Side-chain replacements in a minibinder against an Ada DNA repair metal-binding domain-containing protein

The target was an Ada DNA repair metal-binding domain-containing protein from Hyphomicrobiales.

Target sequence: MSKSPANLHRALDEAACWQAVQTRDKTADGQFWYGVRTTGVFCRPHCPSRPARRENVTFHATRAEAIEAGYRPCKRCKPDDERR

Starting binder sequence: SNFSLEDIAEIFLILFDEYRVDLEEGRSPEAAAEDMYETLAKRLPVKEEARDAFIGAVGKGDASEEEIIRVQAKAIGVSPDEVVRVARKYMPPQ

In silico complex, binder last:
């Protein structure tokens, strides 16, 4: 089953989100963010930082949701910065 | 919850990535080292007596990734050799 941007916005398909993270898919930027429970950061799907293990990853439809979950923005991909 | 050795390596590598960004953006190496120490202490049980040595080593601004992994490992009381071995699985080939 292929991923669709419309499906990501209505309800996050976690398998599609994880695939986008693993491939650093830039077309997923703005469609979701992911949190990393070990470091406490949230990231853009295409963050160039070291891979987080799937068991430590959560997916969030909005930046506000990630912040409300207790994550801080990653310094590398700067998911809170609209210029990137 | 308890972090595995692989979780610890994940923390160390991502904190190093952020430390590199701080340096690239022109922050002082000491300020970047202090941020790394504080972030590490929020996630893992850091030995309080390790702070000055950590800041001194990382705050020079010239430590390699492996050196910083070893300093982080010492700060939380785990084997630097074991963490480096695990961390290298997640590092690009040299």
């Amino acid at each position: 089953m292929s991923k669709s941007p419309a499906n990501l916005h209505r309800a996050l398909d976690e398998a599609a989100c994880w695939q986008a993270v693993q491939t650093r898919d830039k077309t997923a930027d703005g469609q979701f963010w992911y949190g990393v429970r070990t470091t406490g950061v949230f990231c853009r799907p295409h963050c160039p930082s070291r891979p987080a293990r799937r068991e430590n990853v959560t997916f969030h439809a909005t930046r506000a949701e990630a912040i409300e979950a207790g994550y801080r923005p990653c310094k590398r991909c700067k998911p809170d910065d609209e210029r990137r | 919850s308890n972090f595995s050795l692989e979780d610890i390596a994940e923390i160390f590598l991502i904190l190093f990535d952020e430390y590199r960004v701080d340096l690239e953006e022109g922050r002082s190496p000491e300020a970047a080292a202090e941020d790394m120490y504080e972030t590490l202490a929020k996630r893992l049980p850091v030995k309080e007596e390790a702070r000055d040595a950590f800041i001194g080593a990382v705050g020079k601004g010239d430590a390699s990734e492996e050196e910083i992994i070893r300093v982080q490992a010492k700060a939380i009381g785990v084997s630097p050799d074991e963490v480096v071995r695990v961390a290298r699985k997640y590092m690009p080939p040299q």

All structures and binding outcomes described here are predictions, with no experimental measurements behind them.

1. F3L+E18D was applied to the starting design, in which binder F3 lay against target R37 and T38, while binder E18 formed a salt bridge with target R72 and a hydrogen bond to the K75 backbone. The pair was computed to be unfavorable and was dropped. L3 only grazed target R37, D18 only grazed target R76, and binder D22 lost its packing against target K75. Aspartate may be too short to reach the glutamate's partners, although its effect was not separated from that of F3L.

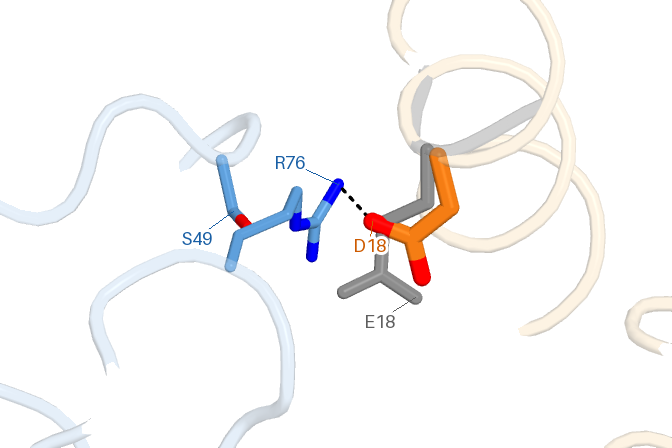
E18D near target S49 and R76, with the old binder laid onto the new pose (old side chain gray, new side chain orange, target residues blue). The close-ups each come from a single predicted structure, whose polar contacts are dashed; the text counts only contacts that most of the models share.

2. F3E+E10N altered the same loop phenylalanine along with E10 in binder helix 1, which hydrogen-bonded to target T38, N56 and the R53 backbone and touched A52. The variant underperformed severely in silico and was discarded. Its pose could not be modelled with confidence, so no new contacts could be assigned to explain the result.

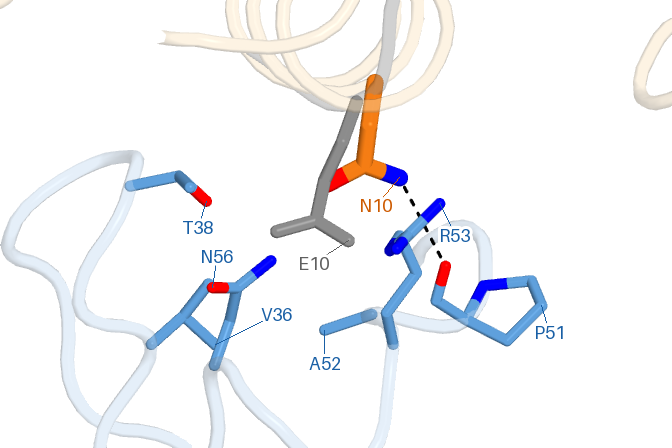
E10N with target V36, T38, P51, A52, R53 and N56.

3. D7Q+R27W replaced two charged binder residues. D7 formed salt bridges with target R37 and R53 and a hydrogen bond with N56, whereas loop residue R27 sat near the like-charged target K75. Binding was predicted to be greatly impaired, leaving the starting design as the running best. Q7 kept only its packing on target T38, W27 scarcely reached target K75, and binder E10 lost contact with target A52 and the R53 backbone. Removing a carboxylate from between arginines is a plausible cause, but was not tested alone.

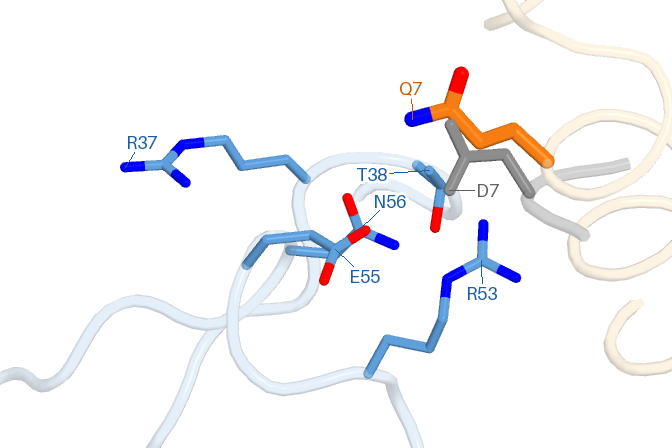
D7Q with target R37, T38, R53, E55 and N56.

4. E10N was next made alone, replacing the glutamate that linked target T38, N56 and the R53 backbone. This design was predicted to bind far more weakly and was set aside. N10 hydrogen-bonded only to the backbone of target P51, suggesting that a shorter, neutral side chain cannot sustain the original network. This replacement could also account for much of the loss in step 2.

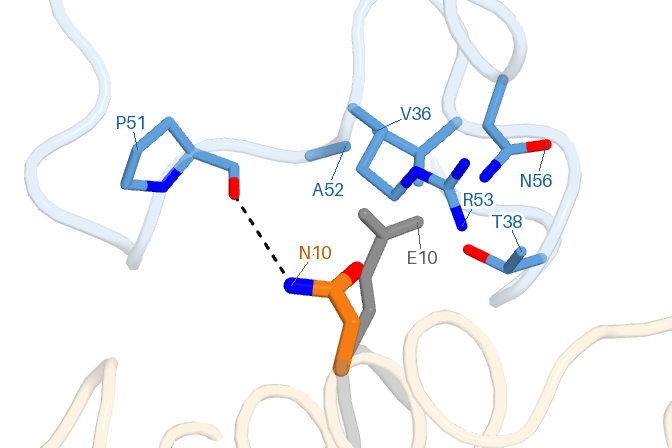
E10N among target V36, T38, P51, A52, R53 and N56.

5. L15F+K74A changed binder L15, which brushed target R72 from helix 1, and binder K74, which had no stable target contact from helix 4. The pair outperformed the starting design in silico and became the running best. F15 packed against target T39, while A74 remained out of contact. The larger ring probably extended the packing around that threonine, although a contribution from K74A cannot be excluded.

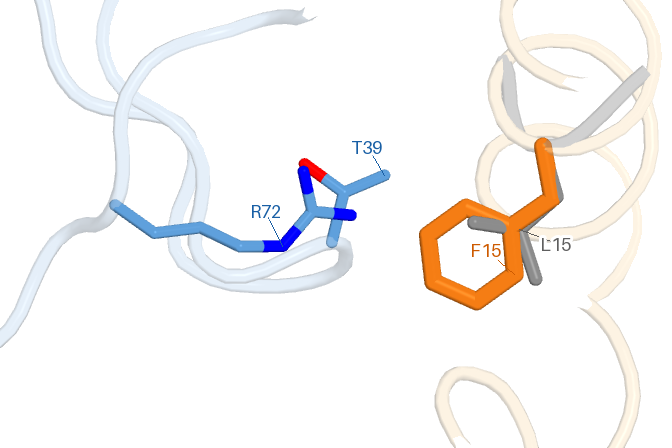
L15F with target T39 and R72.

6. F15M+D17E exchanged the ring resting on target T39, together with the aspartate that hydrogen-bonded to target S49 and held R50 by both backbone and charge. The combination was computed to be strongly unfavorable and was not kept. M15 made no lasting contact. E17 formed salt bridges with target R50 and R76 and touched S49, but lacked the aspartate's hydrogen bonds. Lost ring packing, an overlong acid, or both may have been responsible.

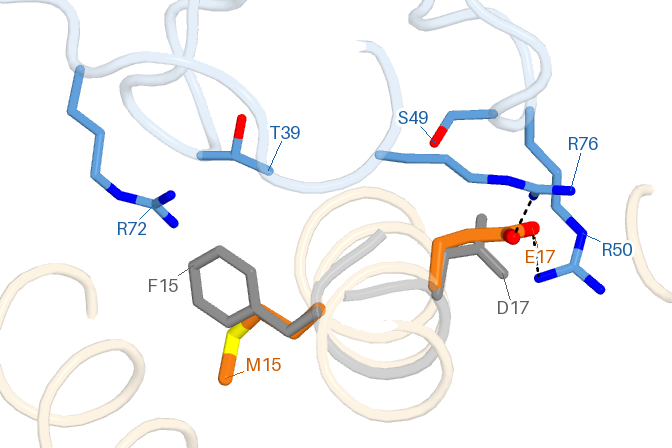
F15M+D17E with target T39, S49, R50, R72 and R76.

7. E10R reversed the charge of the binder residue bonded to target T38, N56 and the R53 backbone. Much weaker binding was predicted, and the glutamate stayed. R10 instead bonded to the target P51 backbone and lay against R53, while binder D17 lost its hydrogen bonds to target S49 and R50. A long cation probably suits this arginine-rich surface poorly, with effects further along the helix.

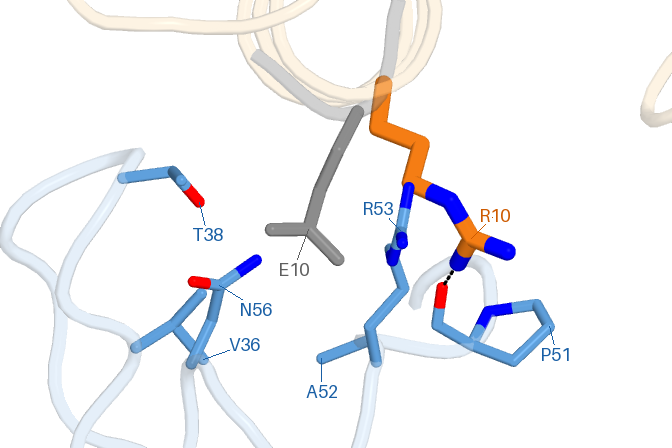
E10R with target V36, T38, P51, A52, R53 and N56.

8. V21A trimmed a helix 1 valine that rested against target R76. The variant was predicted to bind more tightly and was carried forward as the running best. A21 still touched target R76, and binder D17 gained packing against target R50. The smaller side chain may have let the helix settle closer, and alanine also generally favors helices more than valine does.

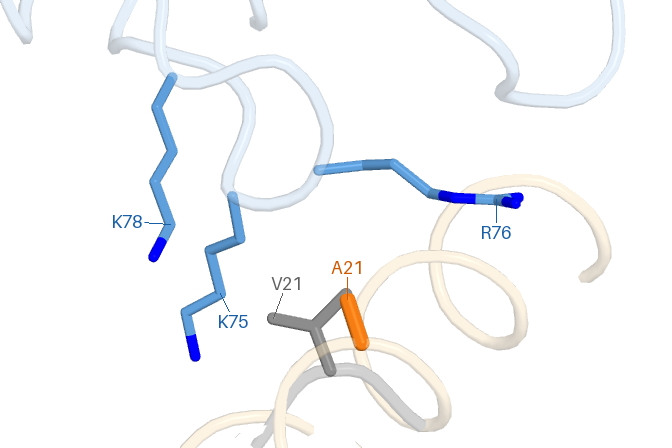
V21A with target K75, R76 and K78.

9. E10K put lysine in place of the glutamate, which still engaged target T38, A52, R53 and N56. It underperformed the running best in silico by a wide margin and was rejected. Like arginine, K10 bonded to the target P51 backbone and leaned on R53. The results for asparagine, arginine and lysine together suggest that this site needs glutamate's reach and its hydrogen-bond-accepting carboxylate.

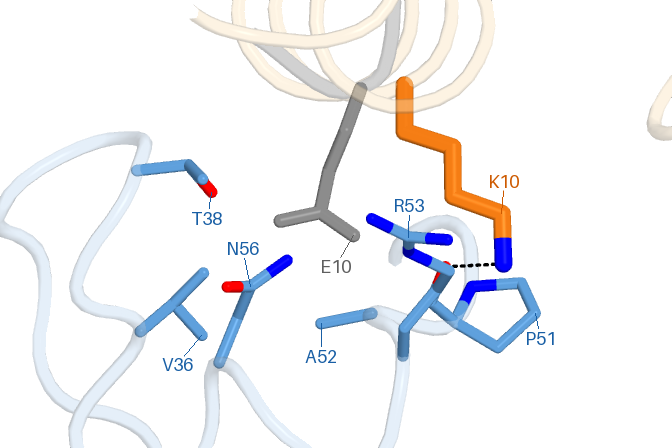
E10K with target V36, T38, P51, A52, R53 and N56.

10. E6D+R20V shortened a binder glutamate that was salt-bridged to target R53 and replaced a helix 1 arginine with no persistent target contact. Predicted binding was essentially unchanged, so the running best stood. D6 hardly reached target R53, V20 stayed clear of the target, and binder D17 lost its packing on target R50. The E6 salt bridge therefore appeared dispensable.

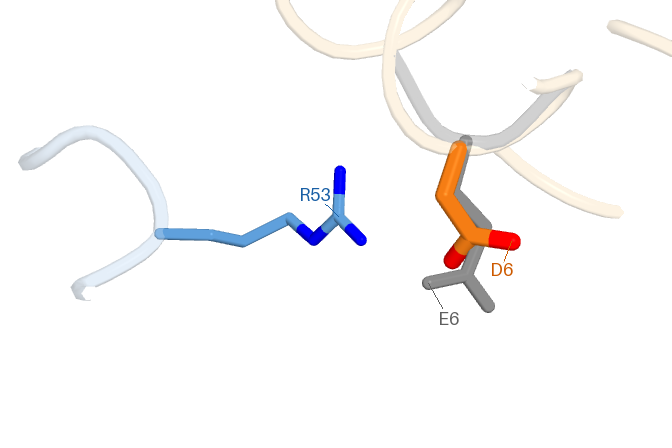
E6D with target R53.

11. E30R reversed a charge in binder helix 2, at a position with no stable target contact. The replacement was computed to be neutral and was not adopted. R30 likewise found no partner, and was presumably too distant for its charge to matter.

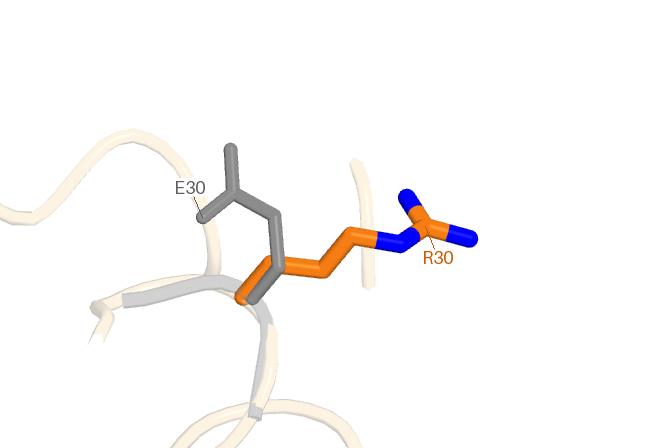
E30R, with no target residue near enough to be drawn.

12. F3Y+D35E modified the binder ring lying on target T38 and the helix 2 aspartate paired with target K75. In silico the variant was level with the running best, which was retained. Y3 and E35 preserved those interactions, and binder E10 gained packing against target N56. Both positions apparently tolerated a slightly larger residue of similar chemistry.

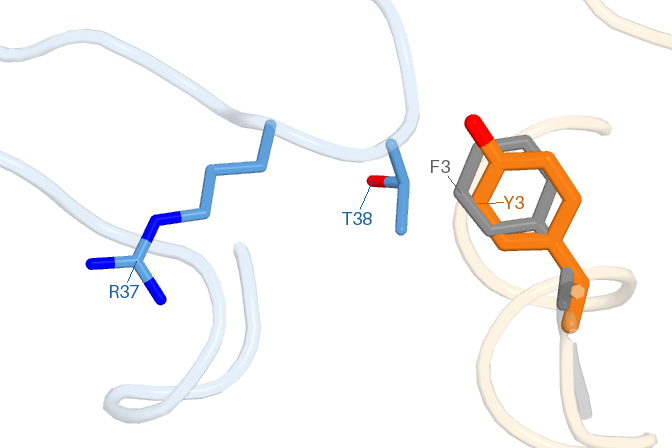
F3Y with target R37 and T38.

13. I14W enlarged a helix 1 isoleucine that sat against target T39. It was predicted to impair binding and was dropped. W14 spread across target V36, T39, V41, C43, S49 and A52 and bonded to the R50 backbone. However, binder D17 lost its packing and backbone hydrogen bond with target R50, and binder A21 parted from target R76. The indole seems to have gained its contacts by displacing more valuable ones.

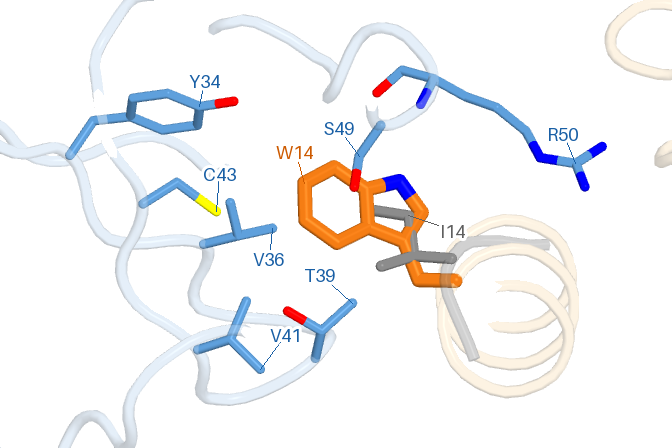
I14W with target Y34, V36, T39, V41, C43, S49 and R50.

14. E6D alone shortened the acid paired with target R53. Computed binding showed no appreciable change, and E6 was kept. D6 touched target R53 without forming a salt bridge, and binder D17 again lost packing on target R50. As in step 10, this ion pair seemed to add little, perhaps because water competes for it.

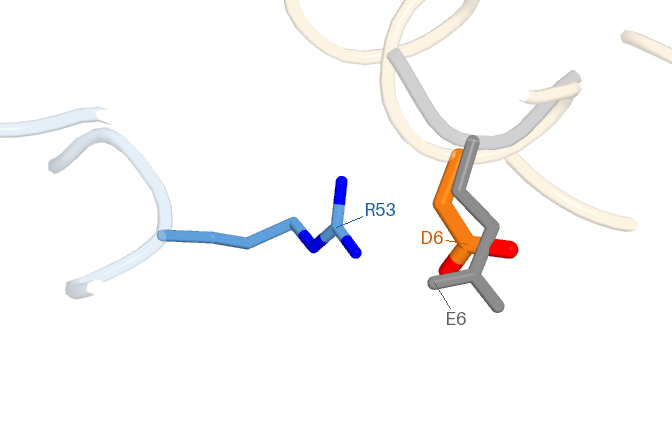
E6D beside target R53.

15. R27K exchanged one cation for another in the binder loop near target K75. The variant performed about as well in silico as the running best and did not replace it. A backbone hydrogen bond appeared between binder Y90 and target R50, but K27 remained near target K75, so any repulsion probably persisted.

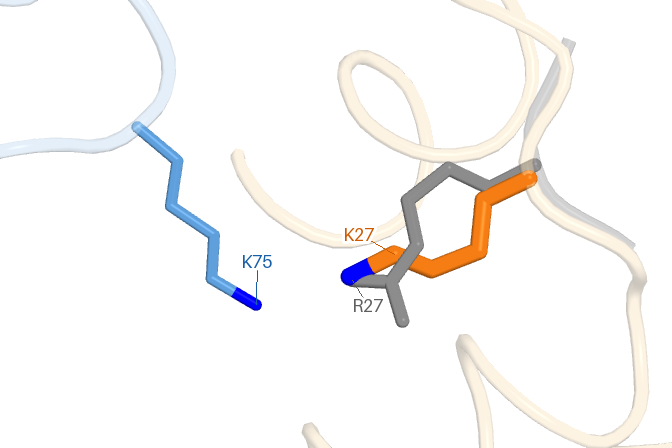
R27K with target K75.

16. L13A cut back a helix 1 leucine that lay along target R50. Predicted binding stayed about the same, and the leucine was retained. Binder A13 and M91 made backbone hydrogen bonds with target R50, and binder E10 and I14 gained packing on target N56 and A52, respectively. These gains may have offset the packing on target R50 lost by both the leucine and binder D17.

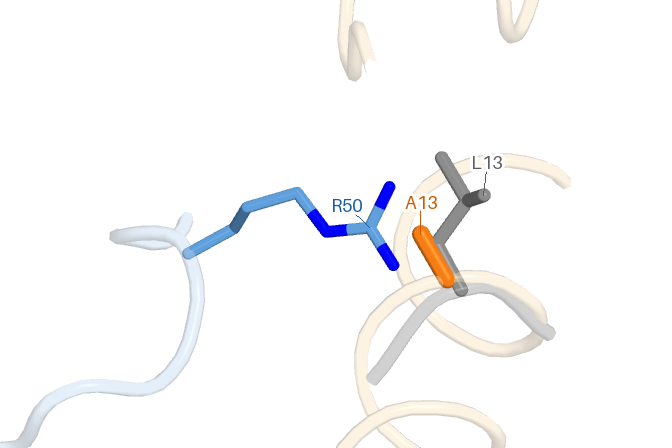
L13A with target R50.

17. E6Y+E25Y replaced glutamates at opposite ends of helix 1, salt-bridged to target R53 and K78, respectively. The pair was computed to be neither favorable nor unfavorable and was not carried forward. Each tyrosine packed against the former partner, Y25 also bonded to the target R76 backbone, and binder Q94 met target R50. Aromatic packing may have stood in for the ion pairs.

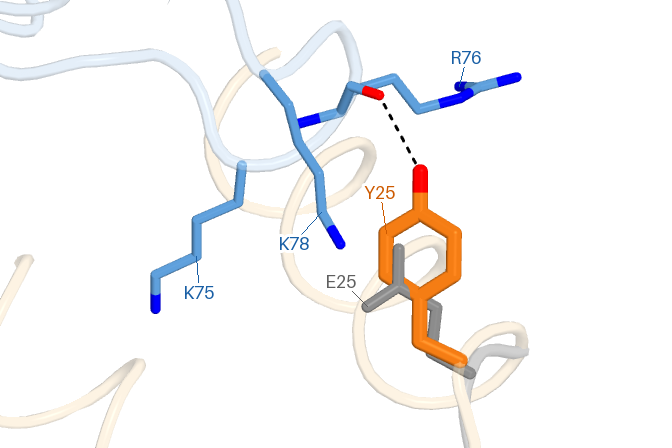
E25Y with target K75, R76 and K78.

The best design overall was that of step 8, carrying L15F+V21A+K74A. It was predicted to bind far more tightly than the starting design, and its interface was modelled with confidence.

Final binder sequence: SNFSLEDIAEIFLIFFDEYRADLEEGRSPEAAAEDMYETLAKRLPVKEEARDAFIGAVGKGDASEEEIIRVQAAAIGVSPDEVVRVARKYMPPQ

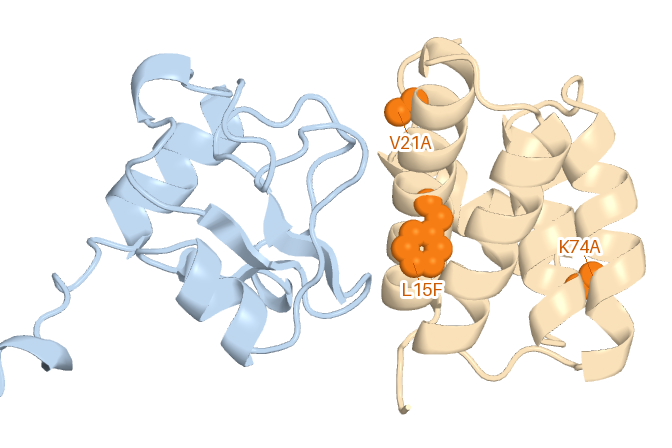
The final complex, with the target pale blue, the binder pale orange and side chains that differ from the start shown as orange spheres.

The predictions favored an acidic helix laid across the target's basic loops, with nonpolar side chains covering target T38 and T39. The clearest requirement was glutamate at binder position 10, bonded to target T38, N56 and the R53 backbone. Paired replacements pointed, less directly, to aspartate at binder position 7 (target R37 and R53), aspartate at 17 (target S49 and R50) and glutamate at 18 (target R72 and K75). For packing, the favored binder residues were isoleucine at 14, alanine at 21 and probably phenylalanine at 15. Binder positions 6, 13, 20, 25, 30 and 35 tolerated the replacements tried, as did 3 for tyrosine and 27 for lysine. The predictions argued against a cation or a short amide at position 10 and tryptophan at 14, and, more tentatively, against neutralizing binder D7 or changing the length of the acids at 17 and 18.